# A helical minibinder against a pyrimidine/purine nucleoside phosphorylase

The target is a pyrimidine/purine nucleoside phosphorylase from an unclassified member of the Nitrosomonadales, possibly represented here by a single domain.

Target sequence: MSDRFDNVSVGKKANVFFDGKCVSHSVFFPDGTRKTVGVIMPGSQLTFNVGAPELMEITGGTCEVKIAGEPVFKIYAAGTSFKVAENSSFEIHAKDEVNYVCSFG

The site combines strand residues T62, E64, I75, A77, G79 and T80 with loop residues M1, D3, G61, F73, A78, K95, D96 and E97. An 87-residue minibinder meets it with helices 2 and 3.

Starting binder sequence: NKIIEEKEKEAKKALDEAFERAKKEPSLEAALKLLKEAAIDILVQLNKNQKRLATSQEERREFTNVGARILERYERYVEELAKLYAQ

This is the structural model for those sequences.
């Protein structure tokens, strides 16, 4: 799998969350879809509320994630992913710096 | 790559040893906690090794694949613990 996107537009202004603990940029594809590419700082324990369904692909680092309605945190590391349902939430605990790609819908 | 193969061997050994210790815990909850903490430490160490040792995109991908295999092995051990403690 390639470690970069080709033929995309990148939003110049970063999306900054949780006082800088999570930073991402939007990436726009020729078909009109948007993804975000981001990093979560080591030691962060963050809760994300989602509108549209999300696919979170971890591209670097290690984290634990608890998805709302599920009983336990599960480990995710580079090369793994998880889905979050529409209007749901997840809590993510970064064990080191966590790199990700988020897709919507 | 010999260095990456060596790190995978070390990671697998560490996880296998953690599984043997987990089986001696008095409850499934304690066993799973011990195993999960070990798996996390191993994965974090693999990421540190990747940052220190990988000199190419291919080597970084190889380390990622090692991490994925370690996580798969961990998940199999979780299933085995559940079976052992179900009796």
């Amino acid at each position: 799998m390639s470690d970069r996107f080709d033929n995309v537009s990148v939003g110049k202004k970063a999306n900054v969350f949780f006082d800088g603990k999570c930073v991402s940029h939007s990436v726009f594809f020729p078909d009109g879809t948007r993804k975000t590419v981001g990093v979560i700082m080591p030691g962060s324990q963050l809760t994300f509320n989602v509108g549209a369904p999300e696919l979170m692909e971890i591209t670097g680092g290690t984290c634990e994630v608890k998805i709302a309605g599920e009983p336990v945190f599960k480990i995710y590391a580079a090369g793994t992913s998880f889905k979050v349902a529409e209007n749901s939430s997840f809590e993510i605990h970064a064990k080191d710096e966590v790199n990700y790609v988020c897709s919507f819908g | 790559n010999k260095i990456i193969e060596e790190k995978e061997k070390e990671a697998k050994k560490a996880l296998d040893e953690a599984f043997e210790r987990a089986k001696k815990e008095p409850s499934l909850e304690a066993a799973l906690k011990l195993l999960k903490e070990a798996a996390i430490d191993i994965l974090v160490q693999l990421n540190k090794n990747q940052k220190r040792l990988a000199t190419s995109q291919e080597e970084r991908r190889e380390f990622t694949n090692v991490g994925a295999r370690i996580l798969e092995r961990y998940e199999r051990y979780v299933e085995e613990l559940a079976k052992l403690y179900a009796q």

All structures and effects on binding are computed estimates, untested by experiment. Each mutant is compared with the parent sequence, the best design up to that point. Mutations always refer to the binder.

## The target's N-terminus and the surface around I75

Q57E, in helix 3, gives no predicted change in binding. The glutamine rests against target D3. The glutamate keeps that contact and hydrogen-bonds to target S2 and the D3 backbone, but places like charges together, which may cancel the benefit.

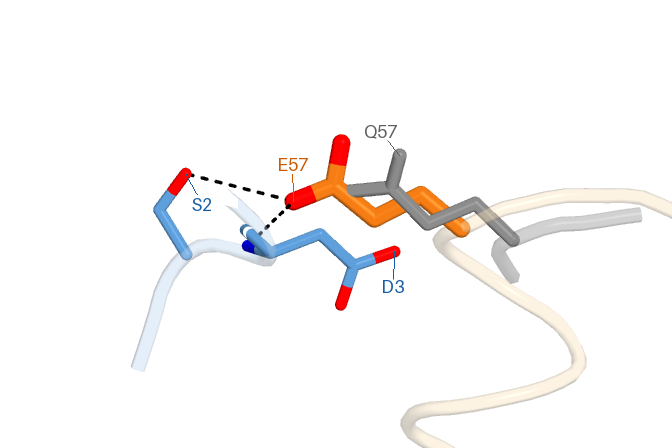
Q57E beside target S2 and D3, with the old side chain in gray, the new one in orange and target residues in blue. Only one of the repeated predictions is pictured each time, with dashes for its possible hydrogen bonds; the description keeps to bonds found in a majority of the models.

Owing to L71M and Y74H together, the modeled complex weakens. Both original helix 3 residues lie against target I75. Methionine extends to target A77 and T80 as well, whereas histidine only grazes I75. Reduced cover of this hydrophobic residue may be responsible, although neither mutation is tested alone.

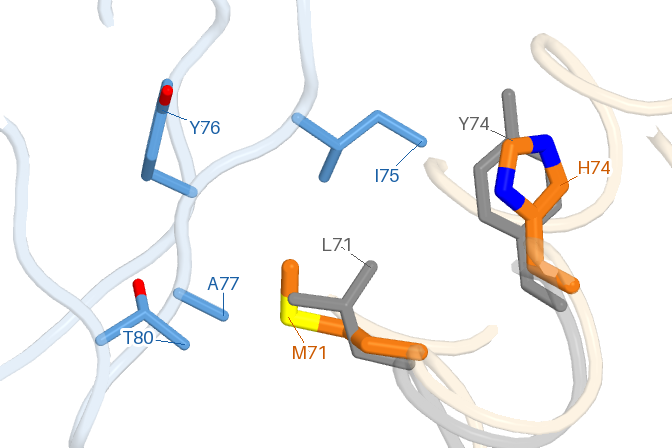
L71M and Y74H with target I75, Y76, A77 and T80.

The sequence containing I40E is predicted to bind much more loosely. This helix 2 isoleucine sits among target E64, I75 and K95. Glutamate retains these neighbors and forms a salt bridge with K95, which apparently cannot repay the cost of a charge beside acidic E64 and nonpolar I75.

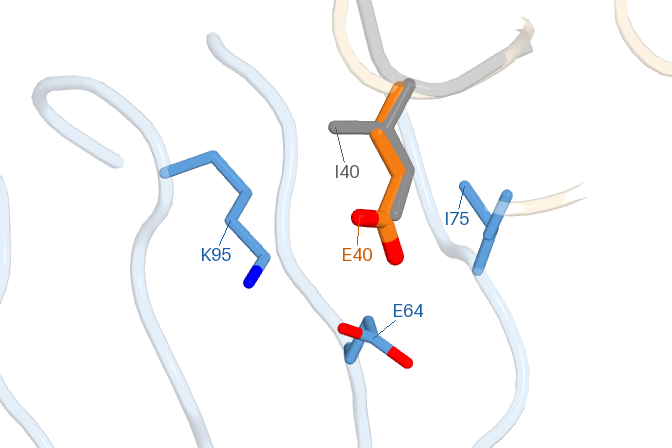
I40E among target E64, I75 and K95.

A39H with Y74S amounts to a large predicted impairment, and the mutant cannot be placed reliably on the target. In the parent sequence, A39 of helix 2 brushes target I75 and Y74 leans on it. Histidine may crowd one side of I75 while serine uncovers another.

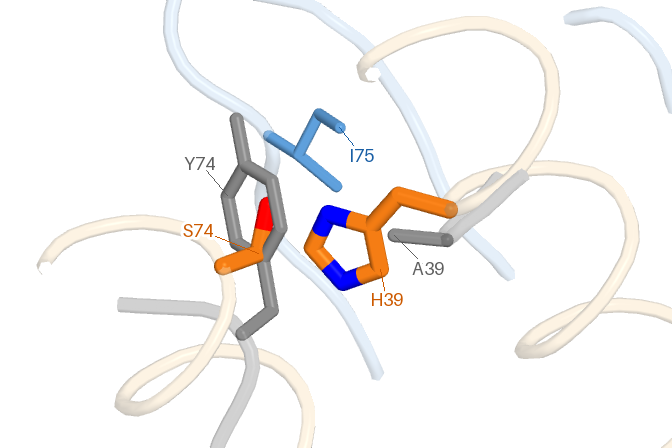
A39H and Y74S near target I75.

## Helix 3 beyond the site, and the contacts along helix 2

Variant A82E behaves as an improved binder in the model and becomes the parent sequence. Neither alanine nor glutamate makes lasting contact with the target from this late position in helix 3, so the contacts do not explain the gain.

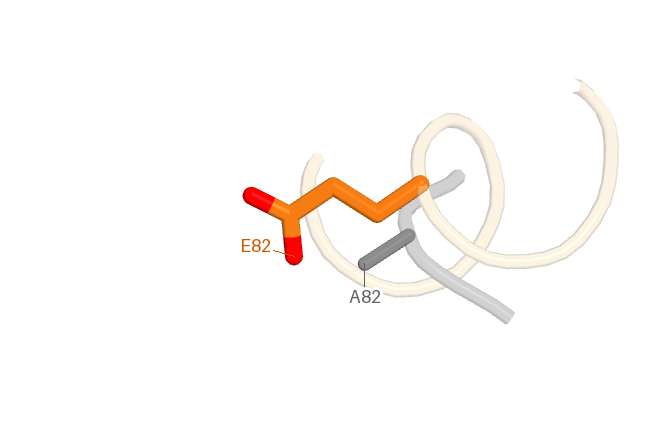
A82E, with no target residue close enough to be drawn.

With K36R and L71M, the predicted affinity falls. K36, in helix 2, forms a salt bridge with target E64, hydrogen-bonds to the F73 backbone and touches I75. Arginine preserves the bridge and lies against F73 and I75, but loses the hydrogen bond, while M71 adds contact with target A77. Binder Q57 and T64 also leave their partners. Lysine may fit this spot more precisely, but L71M could equally be at fault.

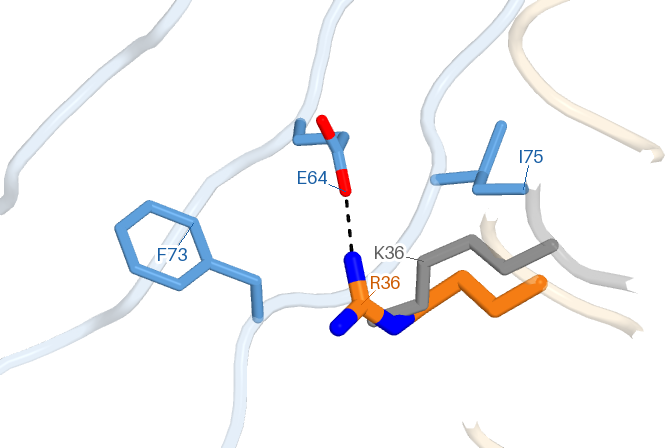
K36R with target E64, F73 and I75.

L43Y gives a far worse predicted binder, with no dependable binding orientation. The leucine, in helix 2, rests on target T62, and the space there is probably too small for a rigid aromatic ring.

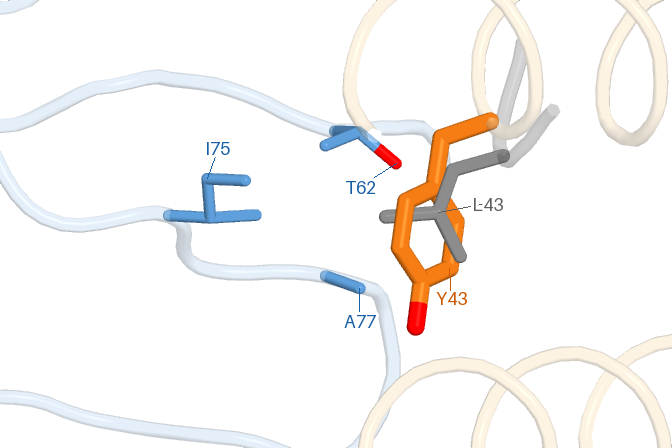
L43Y near target T62, I75 and A77.

Owing to K36F and L43M, the complex is expected to weaken. Methionine maintains the contact with target T62. Phenylalanine spreads over target E64, F73, K74 and I75 but can form neither the salt bridge nor the backbone hydrogen bond. Both replacements of K36 thus lose that hydrogen bond, suggesting that it matters, though each comes with a second mutation.

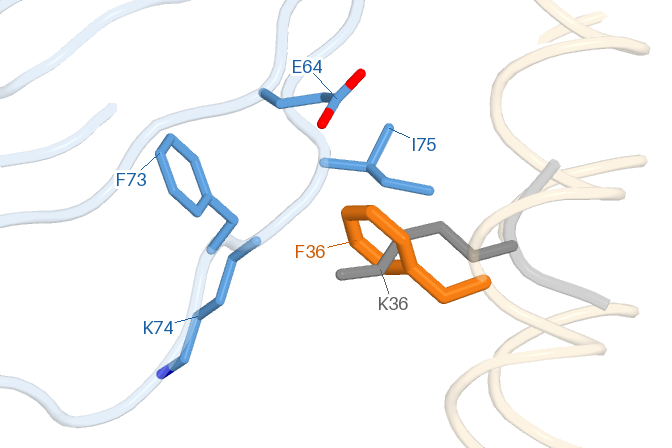
K36F against target E64, F73, K74 and I75.

## The loops and the rim of the site

The sequence containing V44T and T64E binds much more loosely in the prediction. V44, in helix 2, contacts target K95 and D96, whereas threonine scarcely reaches D96. In helix 3, glutamate touches target A78 as T64 does. Lost nonpolar contact at 44, a charge against alanine at 64, or both could account for the decline.

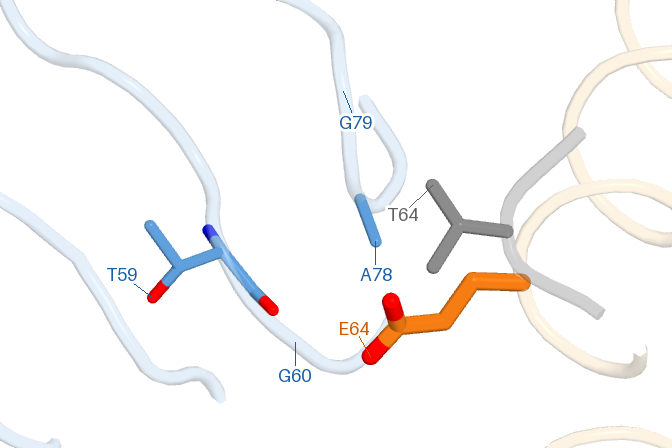
T64E with target T59, G60, A78 and G79.

A68L with E72A is a predicted improvement, and both mutations join the parent sequence. Neither helix 3 position previously holds a target contact. L68 now reaches target G79, whose lack of a side chain leaves room for a larger partner, while A72 remains out of contact. Elsewhere, binder D41 and K51 form salt bridges with target K95 and D96, and binder N47 releases D96. The same shifts occur in several poorer mutants, so they are unlikely to explain the gain by themselves. The leucine contact is a plausible cause, but E72A may contribute.

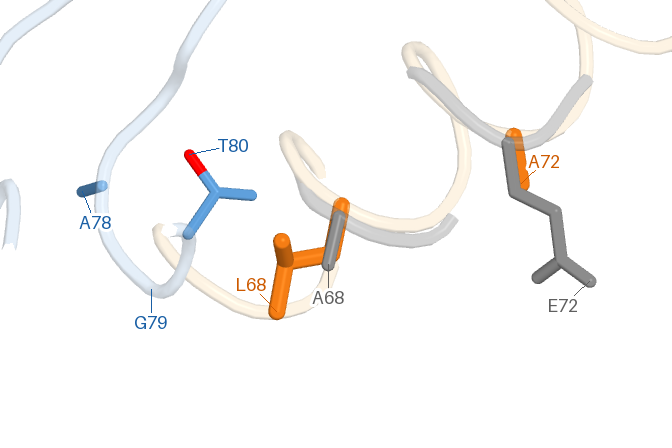
A68L and E72A with target A78, G79 and T80.

Variant R61G behaves as a severely compromised binder in the model. The arginine only skims target M1, and glycine makes no stable contact. So small a loss hardly explains the result; more probably, the flexibility of glycine destabilizes helix 3.

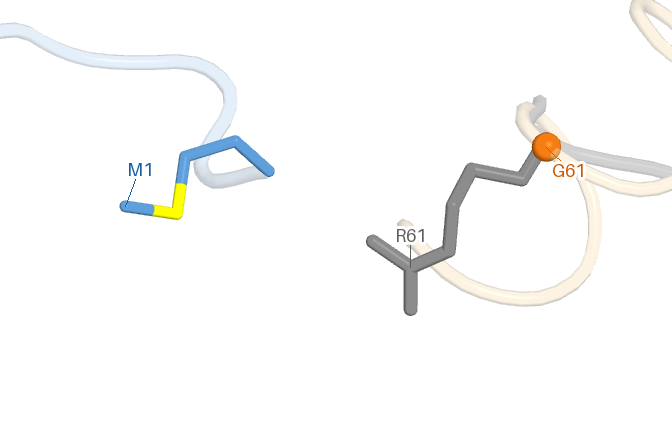
R61G near target M1.

## The center of the helix 2 face

With I40L and Q57E, the predicted affinity stays about where it is, and the parent sequence is retained. Leucine meets target E64, I75 and K95 just as isoleucine does, consistent with a need for hydrophobic bulk of this size. E57 remains near the like charge of target D3, this time without hydrogen bonds.

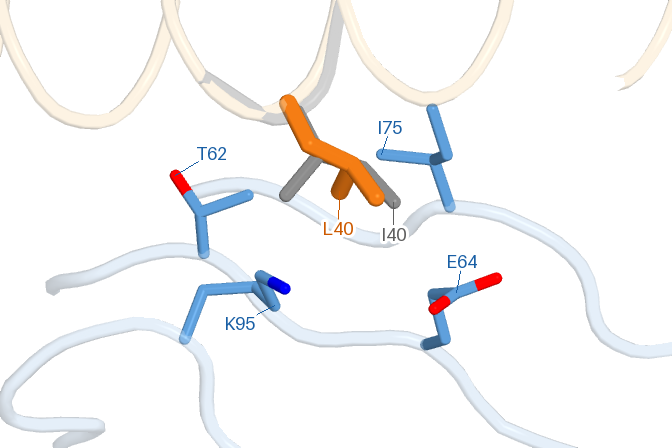
I40L among target T62, E64, I75 and K95.

A39W yields a much poorer predicted binder, for which no trustworthy complex emerges. Alanine just reaches target I75, and tryptophan probably cannot fit the gap. This agrees with the earlier mutant carrying histidine here.

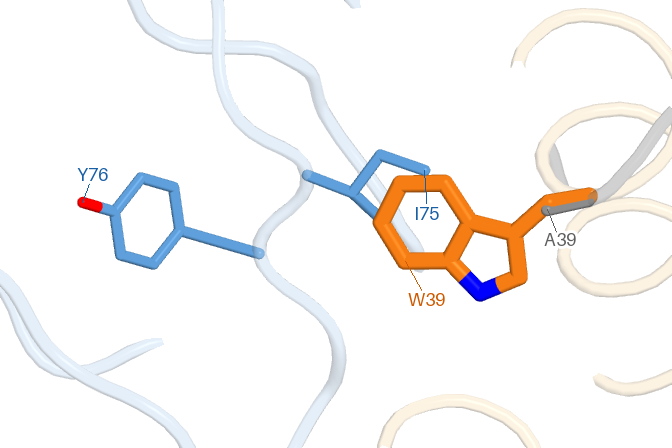
A39W near target I75 and Y76, with the variant laid onto the earlier design's pose.

## The K95–E97 loop and its helical partners

Owing to K48P, the modeled complex weakens sharply. The lysine has only marginal contact with target D96, and proline has none that persists. Proline lacks the amide hydrogen that a helix requires and probably distorts helix 2. Consistent with this, binder D41 loses target K95, and binder N47 moves from target G61 and T62 to D96.

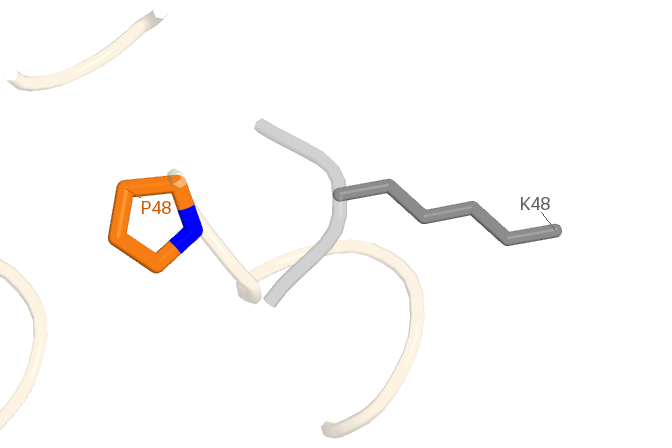
K48P, with the old binder laid onto the new pose and no target residue close enough to be drawn.

The sequence containing K48R and L68K is predicted to bind with essentially unchanged tightness and is not carried forward. R48 gains a salt bridge with target D96 as binder K51 loses its own, apparently an even exchange. K68 still lies against target G79, suggesting that the hydrocarbon stem of lysine can stand in for leucine.

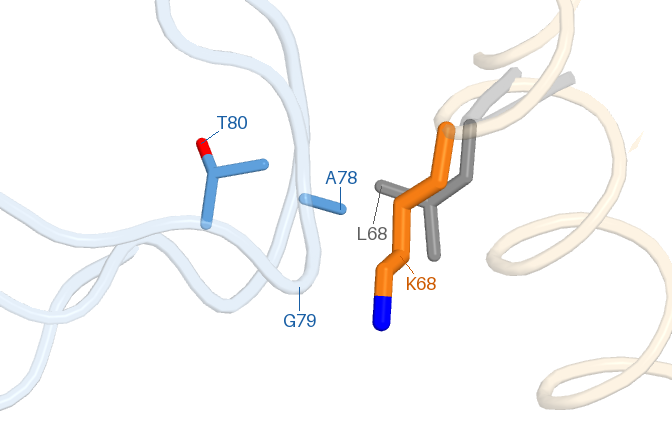
L68K with target A78, G79 and T80.

K48N with T64V is a probable wash for binding, leaving the parent sequence in place. Asparagine gives up the faint contact with target D96, which supports a backbone explanation for the effect of proline. Valine, shaped like threonine, keeps the contact with target A78, so the hydroxyl appears dispensable. Binder D41 and N47 shift here much as they do with K48P, so those shifts alone need not be harmful.

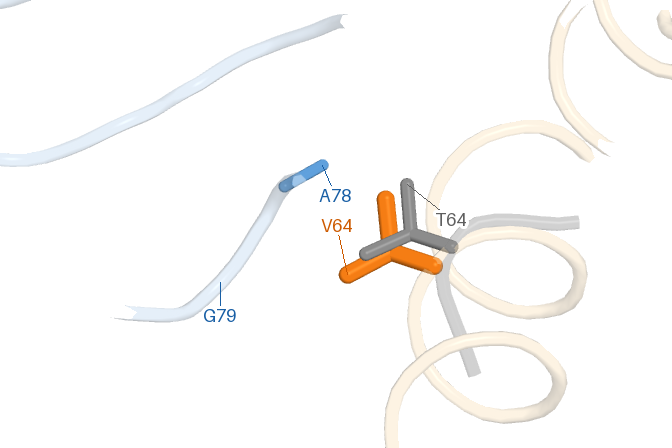
T64V beside target A78 and G79.

## The I75 surface and the acidic edge

Variant I40T with L71F behaves as a badly compromised binder in the prediction, lacking any well-defined placement. Both original residues cover target I75, and I40 also meets E64 and K95. Threonine is smaller and more polar, and phenylalanine may be too bulky, but their effects cannot be separated.

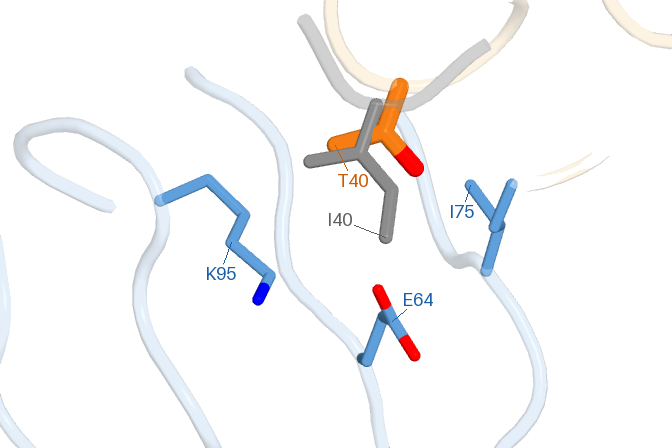
I40T near target E64, I75 and K95.

With K51I, the predicted affinity falls. This helix 2 lysine forms a salt bridge with target D96, whereas isoleucine makes only glancing contact with E97. Binder L43 and V44 gain contacts, but these apparently do not replace a positive charge beside the acidic loop.

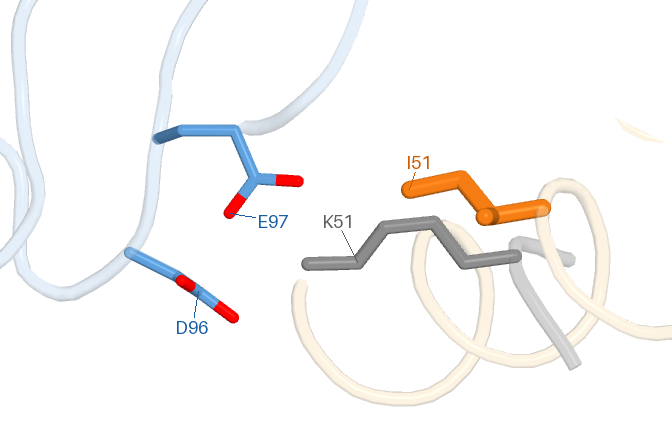
K51I beside target D96 and E97.

## The resulting interface

The best design carries A82E, A68L and E72A. It is predicted to bind far better than the starting sequence, and its interface is modeled with confidence.

Final binder sequence: NKIIEEKEKEAKKALDEAFERAKKEPSLEAALKLLKEAAIDILVQLNKNQKRLATSQEERREFTNVGLRILARYERYVEELEKLYAQ

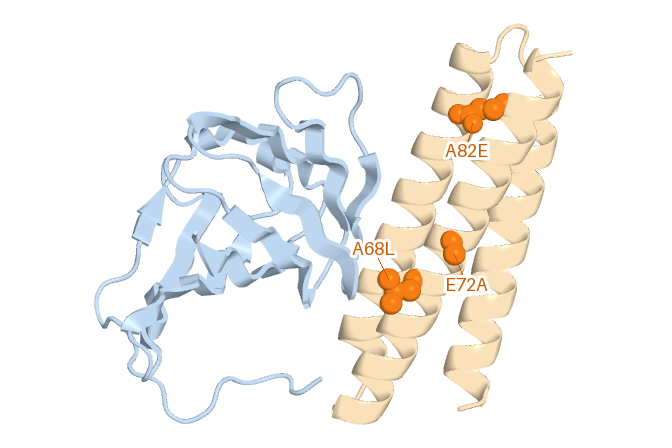
The final complex, with the target in pale blue, the binder in pale orange and side chains that differ from the start as orange spheres.

The predictions favor a closely fitted nonpolar surface around target I75: isoleucine or leucine at binder position 40, leucine at 71, tyrosine at 74 and a small alanine at 39. Beside it, they favor leucine at 43 against target T62, a compact uncharged residue at 64 against A78, and a longer side chain at 68 over G79. Much of this evidence comes from paired mutations. The favored polar contacts join binder K36 to target E64 and the F73 backbone, and a positive charge at 51 or 48 to target D96. Bonds from binder D41 to target K95 and binder N47 to target T62 complete the interface but appear exchangeable. Away from the target, the models favor glutamate at 82. They argue against an acidic residue at 40, large rings at 39 or 43, and helix-disrupting residues such as proline at 48 or glycine at 61, even where the original side chain scarcely meets the target.